# Substitutions in a nanobody against ribosomal protein uL24

The starting design was a nanobody (VHH) modelled against the strands of large ribosomal subunit protein uL24 from Latilactobacillus sakei subsp. sakei. All structures and outcomes here were computed, and none was checked by experiment.

Target sequence: MFVKTGDKVKVISGKDKGKEGTIIKAMPKEGRVVVEGINTIKKHVKPNAQNPNGGIVDTEASIDASNVMLIDPSNNEATRVGYKVVDGKKVRVSKKTGESIDK

Starting nanobody: QVQLVESGGGVVQPGRSLRLSCAASGFTGSIQLMGWYRQAPGKQRELVARIFISDGGTNYADSVKGRFTISRDNSKNTMYLQMNSLKPEDTAVYYCAAMPHANPHALTRHWGQGTQVTVSS

Computed backbone of the complex, before any changes:
């Protein structure tokens, strides 16, 4: 999968199109990602004796990885992802700059 | 059952430092990531910094890069935010958040009660 946990991405389709966020969970087998601030449901659970913090929770549901585009951390621009082999390992490169995305 | 307890907030002058702490307890599974968020009056809650527990990777809001450092104690479920060179714009309630491993197709963020940070000019 062309993205991984920690990547900054731009949503390119769907109800959240144009929004940016960080991938906080990647699911390569399903081709899905969870992006903070994207596809969210907010719940307010009032404080009680068993949960004195009030149980306030936010849930981000996964989206299809094809609905996002990587934001290159070096120039903060959306880019397509290519690959090259370095020391026998496949690393991600920006197709726009040709430079490595992985550190 | 789940508890996130913030500490370290206060009133400081511009240019000074504060260190926030967040102690996490009551999670039945491992925590996937933790973070600090802040909310100024009349504004939406925004990410300040996060740390991925598995590899120690971090993300920062652009407004705090170079000034704030998130870290954690490897021996405890405690997270820190070192806030240097504080500006009046950093004034907000700061919230600790944690996301446990629980749901394969979603992540649920649990919030602390918040600690006030005030930077008075």
């Amino acid at each position: 999968m062309f993205v991984k946990t920690g990547d900054k991405v731009k949503v390119i389709s769907g109800k959240d199109k144009g929004k940016e966020g960080t991938i906080i969970k990647a699911m390569p087998k399903e081709g899905r990602v969870v992006v903070e601030g994207i596809n969210t449901i907010k719940k307010h659970v009032k404080p009680n004796a068993q949960n004195p913090n009030g149980g306030i929770v936010d849930t981000e549901a996964s989206i299809d990885a094809s609905n996002v585009m990587l934001i290159d951390p070096s120039n903060n621009e959306a880019t397509r992802v290519g690959y090259k082999v370095v020391d026998g390992k496949k690393v991600r490169v920006s197709k726009k700059t040709g430079e490595s995305i992985d550190k | 059952q789940v508890q996130l307890v913030e500490s370290g907030g206060g009133v400081v002058q511009p240019g000074r430092s504060l260190r926030l702490s967040c102690a996490a307890s009551g999670f039945t599974g491992s925590i996937q990531l933790m973070g600090w968020y802040r909310q100024a009056p009349g504004k939406q809650r925004e990410l300040v910094a996060r740390i991925f527990i598995s590899d120690g990777g971090t993300n920062y809001a652009d407004s705090v890069k170079g000034r704030f450092t998130i870290s954690r104690d490897n021996s405890k479920n405690t997270m820190y935010l070192q806030m240097n060179s504080l500006k009046p714009e950093d004034t907000a309630v700061y919230y600790c958040a944690a996301m446990p491993h629980a749901n394969p197709h979603a992540l649920t963020r649990h919030w602390g009660q918040g600690t006030q940070v005030t930077v008075s000019s």

Numbering runs sequentially along each chain, without an antibody scheme. The binder's CDR3 lay alongside the target, with His105, Leu107 and Arg109 making backbone-to-backbone hydrogen bonds to target Ser62, Glu60 and Asp58, respectively. Binder Leu33, Arg50, Phe52, Met99 and Leu107 gathered around target Ile24. Nearby, binder Arg109 formed salt bridges with an acidic patch of target Glu36, Asp58 and Glu60, while binder Arg50 and Tyr37 also engaged Glu36.

Each candidate was compared with the parent sequence, meaning the best design up to that point.

## 1. p.Arg50Phe/p.Arg109Asn

This pair was predicted to impair binding. In the parent sequence, Arg50 in CDR2 and Arg109 in CDR3 both paired with target Glu36. The candidate could not be placed reliably, so its contacts were unknown, but removing both positive charges beside an acidic patch was a plausible cause.

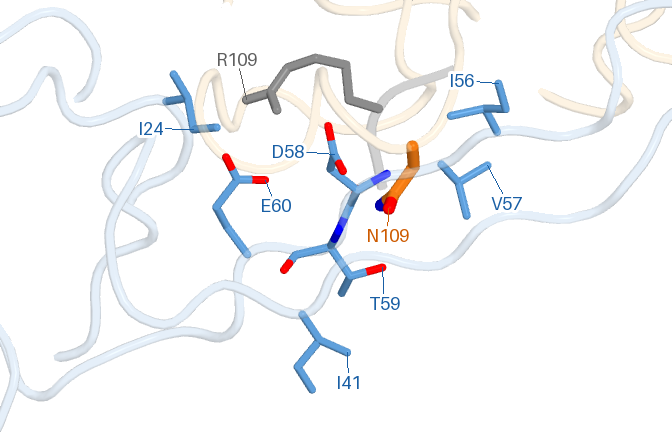
Binder p.Arg109Asn overlaid on the parent pose near target Asp58, Thr59 and Glu60, with the old side chain gray, the new one orange and target residues blue. Throughout, dashed lines are the polar contacts of just the one model drawn; some don't hold up in repeat predictions, and the text doesn't count them.

## 2. p.Arg109Tyr

On its own, this substitution was expected to reduce affinity. Tyrosine can donate a hydrogen bond but cannot reproduce arginine's salt bridges to target Glu36, Asp58 and Glu60. No dependable pose emerged, though the result suggested that position 109 needed charge, flexibility or both.

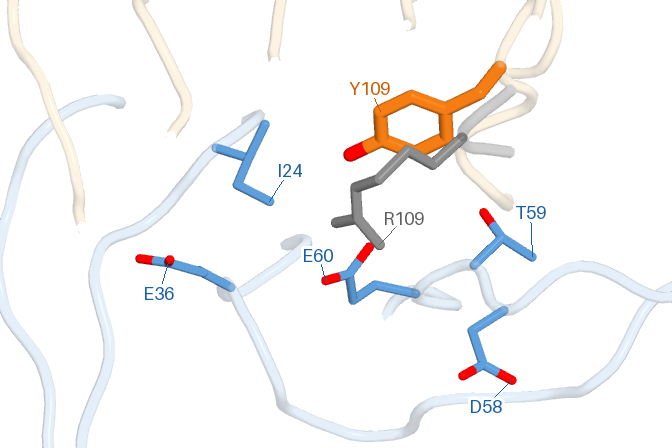
Binder p.Arg109Tyr with target Glu36, Asp58 and Glu60.

## 3. p.Leu107Ile/p.Arg109Lys

Predicted binding stayed about the same, and the parent sequence was retained. Binder Ile107 preserved leucine's packing against target Ile24, Lys25 and Val34, along with the backbone bond to Glu60. Binder Lys109 kept the salt bridges to target Glu36 and Glu60, but held Asp58 only through the backbone.

Elsewhere, binder Gln1 and Val2 picked up target Gln50, and binder Met99 lost contact with target Ile24. Conserving both aliphatic character and positive charge appeared to be tolerated.

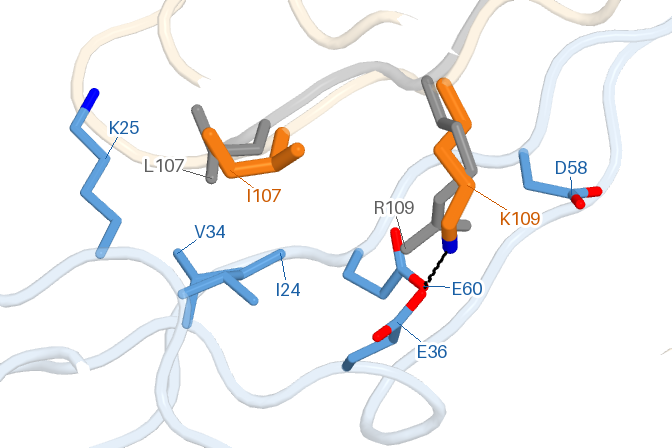
Binder p.Leu107Ile/p.Arg109Lys with target Ile24, Lys25, Val34, Glu36, Asp58 and Glu60.

## 4. p.Pro104Tyr/p.Leu107Asp

Reduced affinity was expected for this candidate. Binder Pro104 had hydrogen-bonded through its backbone to target Lys25, and binder Leu107 had covered target Ile24 and Val34. Burying a carboxylate against those nonpolar side chains would probably be costly, but the pose was uncertain and the tyrosine could also have contributed.

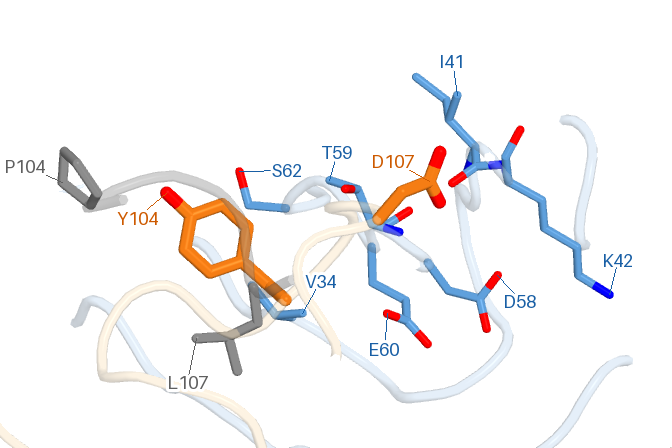
Binder p.Pro104Tyr/p.Leu107Asp overlaid on the parent pose near target Val34, Glu60 and Ser62.

## 5. p.Thr108Arg/p.Arg109Tyr

These neighbouring substitutions were predicted to impair binding. Binder Thr108 had rested against target Val57 and hydrogen-bonded to target Thr59, while binder Arg109 faced the acidic patch. The candidate had no trustworthy placement. An arginine one position earlier evidently did not rescue Tyr109, perhaps because adjacent side chains in an extended segment point opposite ways.

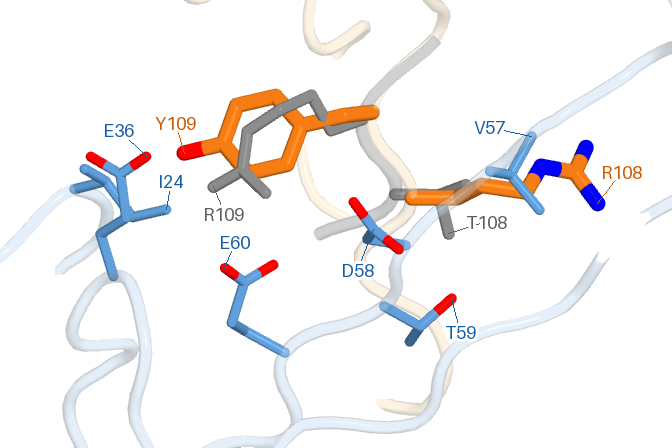
Binder p.Thr108Arg/p.Arg109Tyr overlaid on the parent pose near target Glu36, Val57, Asp58, Thr59 and Glu60.

## 6. p.Phe52Leu/p.Arg109Trp

The prediction was again for impaired binding. Phe52 in the binder's CDR2 had lain against target Thr5 and Ile24, and leucine offers less surface for that job. Tryptophan at 109 put a bulky neutral ring where arginine had paired with target carboxylates. With no reliable model of the complex, either change could have been responsible.

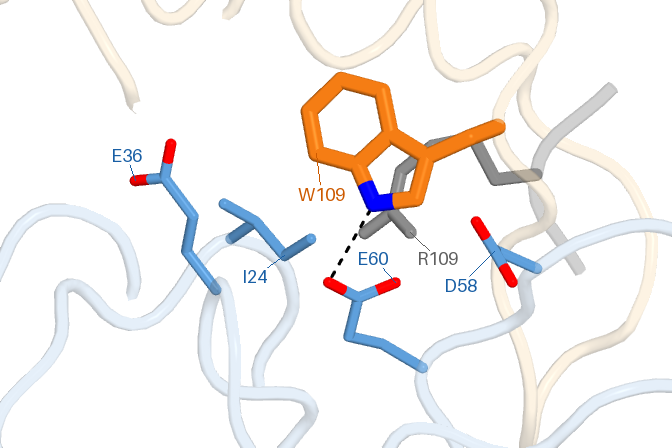
Binder p.Arg109Trp with target Ile24, Glu36, Asp58 and Glu60.

## 7. p.Arg50Lys/p.Arg109Leu

This combination was expected to reduce affinity. Lysine retained the charge that binder Arg50 had offered target Glu36, whereas leucine could form none of the salt bridges of binder Arg109. That made position 109 the likelier culprit, although the pose was unresolved and Lys50 was not tested alone.

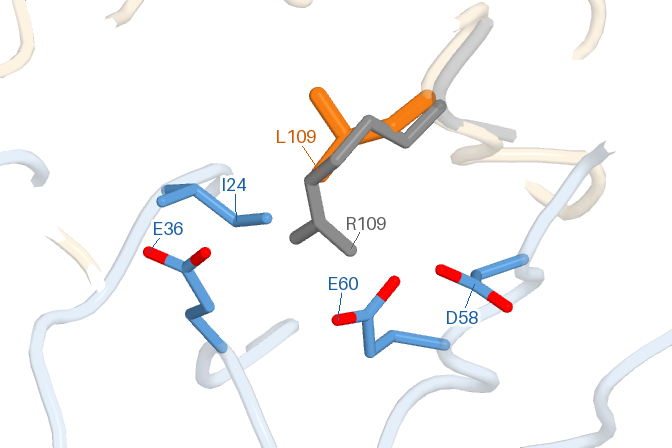
Binder p.Arg109Leu overlaid on the parent pose near target Glu36, Asp58 and Glu60.

## 8. p.Met99Lys/p.Pro104Trp

Together, these CDR3 substitutions were predicted to impair binding. Binder Met99 had touched target Ile24, and the backbone of binder Pro104 had bonded to target Lys25. A charge might have suited the nonpolar Ile24 poorly, or tryptophan might have crowded the loop. No convincing pose was available to distinguish these ideas.

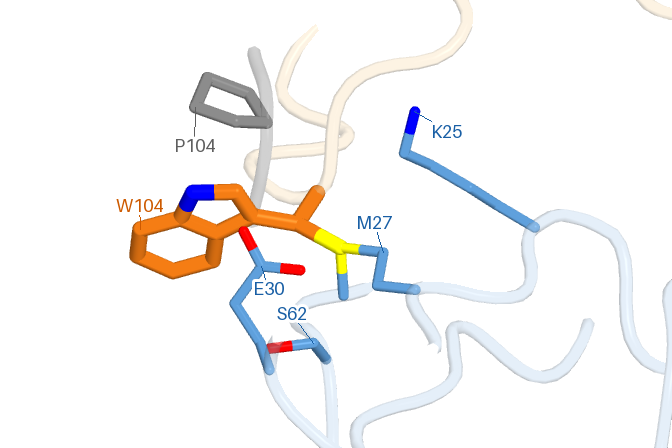
Binder p.Pro104Trp with target Lys25, Met27, Glu30 and Ser62.

## 9. p.Phe52Leu/p.Thr108Val

Affinity was expected to fall with this pair. Valine resembles binder Thr108 in shape but has no hydroxyl to offer target Thr59, and leucine removed the ring that binder Phe52 had laid against target Thr5 and Ile24. The complex could not be modelled with confidence, and the two effects remained inseparable.

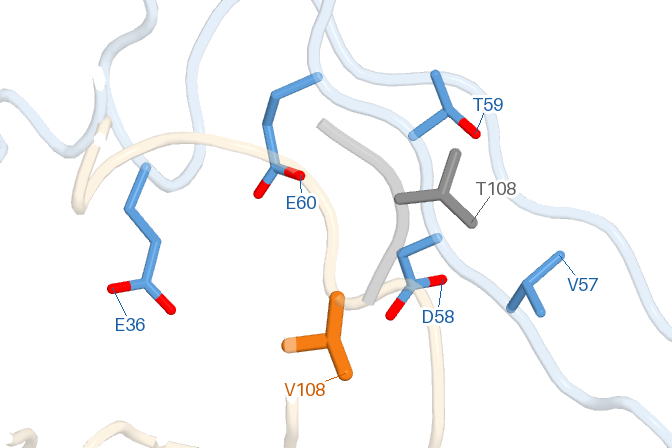
Binder p.Thr108Val overlaid on the parent pose near target Val57, Asp58 and Thr59.

## 10. p.Phe52Ile/p.Ala106Val

This candidate was predicted to impair binding. Binder Ala106 had only grazed target Lys25, Val34 and the stretch from Thr59 to Ala61. Valine may have been too bulky there, or isoleucine may have replaced the flat ring of binder Phe52 poorly. The new contacts could not be established.

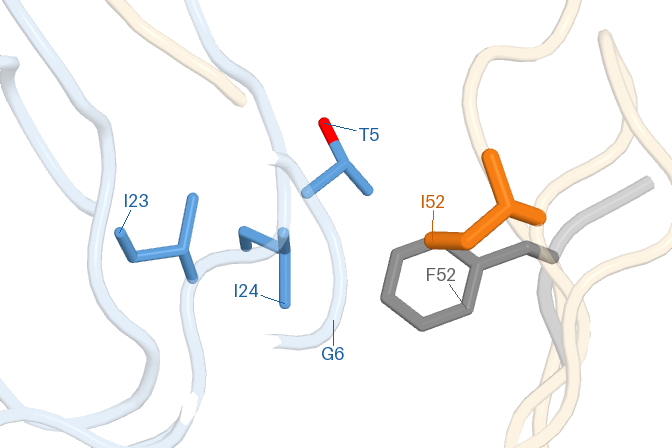
Binder p.Phe52Ile with target Thr5, Gly6, Ile23 and Ile24.

## 11. p.Asn59His

This substitution left predicted affinity essentially unchanged and was not carried forward. Asn59 in the binder's CDR2 had just brushed target Gly6 and Thr22, and histidine made no consistent contact, as might be expected at the interface rim.

Binder His101 gained a hydrogen bond and packing with target Lys25, while binder Asn103 and Leu107 lost their contacts with that lysine. Binder Gln32 also lost its bond to the backbone of target Ile24. These shifts may have roughly cancelled.

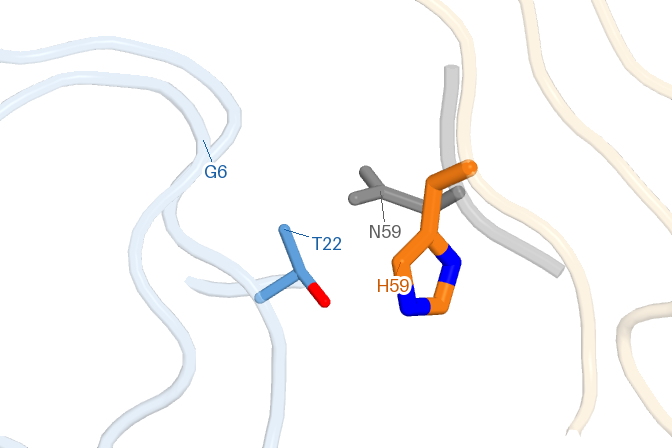
Binder p.Asn59His with target Gly6 and Thr22.

## 12. p.Arg50Thr

This single change was expected to reduce affinity. Binder Arg50 had combined packing against target Thr22 and Ile24 with a salt bridge to Glu36. Short, neutral threonine probably could not fill both roles, though without a reliable pose it was unclear whether reach or charge mattered more.

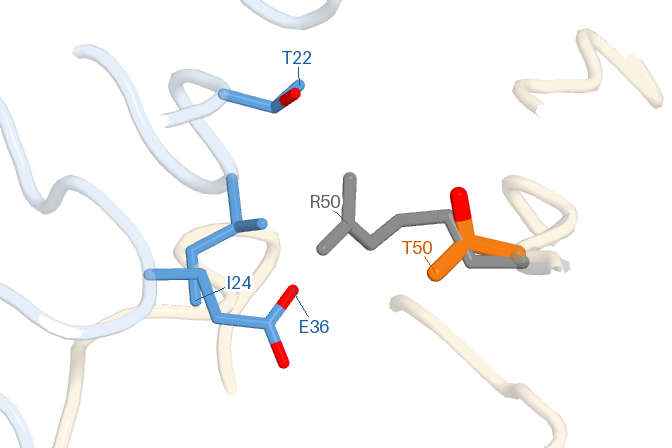
Binder p.Arg50Thr overlaid on the parent pose near target Thr22, Ile24 and Glu36.

## 13. p.Leu33Phe/p.Phe52Asp

Impaired binding was predicted here. Leu33 in CDR1 and Phe52 in CDR2 had both helped enclose target Ile24. The candidate enlarged one and gave the other a negative charge, and no credible placement resulted. Crowding, lost hydrophobic contact or both could have explained it.

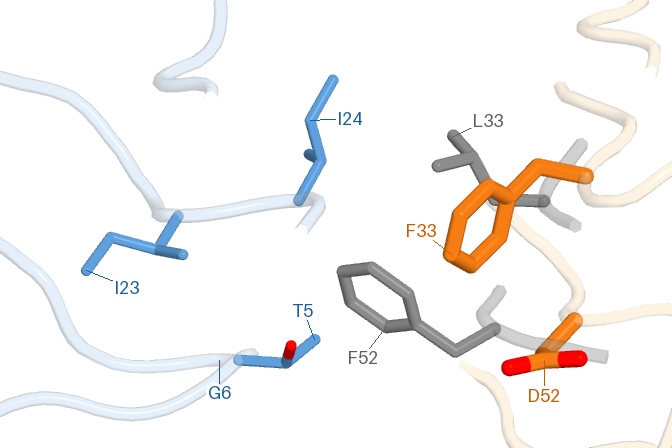
Binder p.Leu33Phe/p.Phe52Asp with target Thr5, Gly6, Ile23 and Ile24.

## 14. p.Asn59Tyr/p.Thr108Tyr

The two tyrosines were expected to reduce affinity. Binder position 59 was peripheral and had tolerated histidine, so suspicion fell more on position 108, where a large ring replaced the small threonine beside target Val57 and Thr59. This remained an inference, since neither change was isolated and the pose was uncertain.

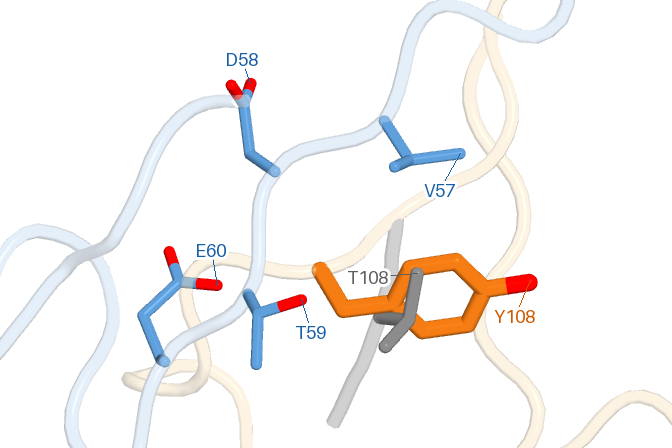
Binder p.Thr108Tyr overlaid on the parent pose near target Val57, Asp58, Thr59 and Glu60.

## 15. p.Met99Tyr

This substitution was predicted to improve binding, and the candidate became the parent sequence. Binder Met99 had packed only against target Ile24. Tyrosine kept that contact and added both packing and a hydrogen bond with target Glu60.

A nonpolar ring tipped with a hydroxyl seemed well suited to this boundary between hydrophobic and acidic surfaces. The gain came even though binder His110 lost its contact with target Val57 and binder Trp111 lost its hydrogen bond to target Asp58.

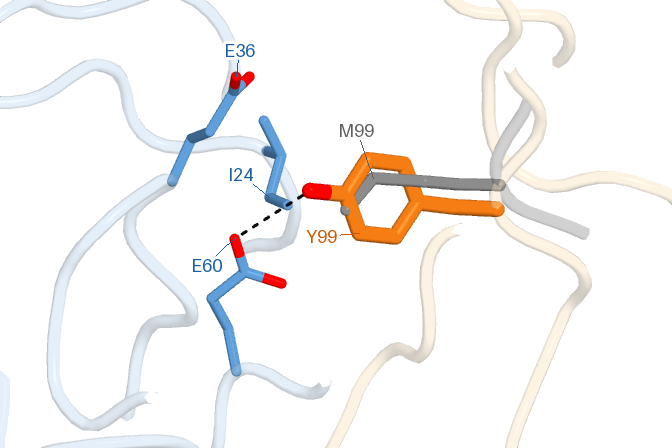
Binder p.Met99Tyr with target Ile24, Glu36 and Glu60.

## 16. p.Pro100Ala/p.Pro104Lys

Added to Tyr99, this pair was expected to enhance affinity greatly, and both substitutions were kept. In the parent sequence, binder Pro104 had only skimmed target Lys25 and Met27. Lys104 made a backbone hydrogen bond to target Lys25 and a salt bridge with Glu30 in a target helix. Binder position 100 made no lasting target contact as either proline or alanine.

Binder Gln32 and His101 gained contacts with target Lys25 as binder Leu107 lost its own, and binder Tyr99 now also lay against target Glu36. The salt bridge was an attractive explanation, but removing the prolines may also have let CDR3 settle differently, so neither substitution could be credited alone.

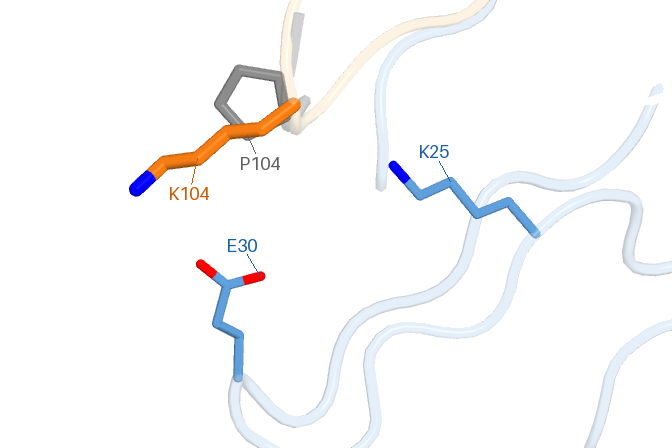
Binder p.Pro104Lys with target Lys25 and Glu30.

## The resulting design

The best design carried p.Met99Tyr/p.Pro100Ala/p.Pro104Lys. It was predicted to bind far better than the starting nanobody, with moderate confidence in the modelled interface.

Final nanobody: QVQLVESGGGVVQPGRSLRLSCAASGFTGSIQLMGWYRQAPGKQRELVARIFISDGGTNYADSVKGRFTISRDNSKNTMYLQMNSLKPEDTAVYYCAAYAHANKHALTRHWGQGTQVTVSS

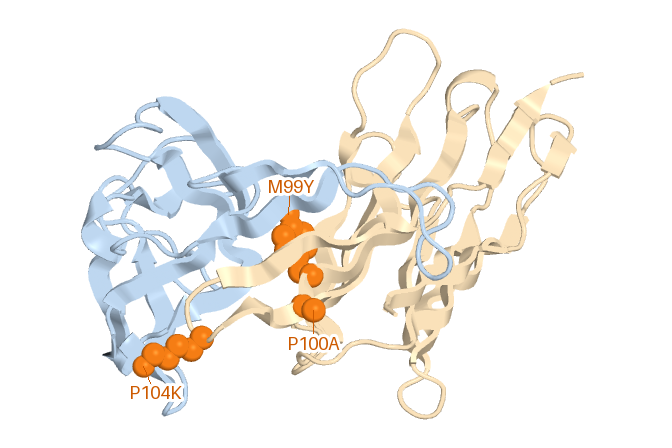
The whole final complex, with the target pale blue, the binder pale orange and side chains that differ from the start as orange spheres.

## What this target wants from a binder

The predictions favored a CDR3 paired through its backbone with target Asp58, Glu60 and Ser62, plus hydrophobic cover for target Ile24 from binder Leu33, Phe52, Tyr99 and Leu107. Tyrosine at 99, which also hydrogen-bonded to target Glu60, was the only improvement traced to a single substitution.

Long, positive side chains were favored opposite the target's carboxylates: binder Arg50 at Glu36, binder Arg109 at Glu36 and Asp58, and binder Lys104, introduced with Ala100, at Glu30. In the binder, Ile107 and Lys109 were tolerated together, and position 108 fared best as a small, hydroxyl-bearing threonine.

The clearest things to avoid were neutral replacements for binder Arg50 or Arg109. Candidates that replaced Phe52 or Thr108, put aspartate or lysine in place of the hydrophobic residues around target Ile24, or placed a large aromatic at 104 were also disfavored, although that evidence came entirely from paired substitutions.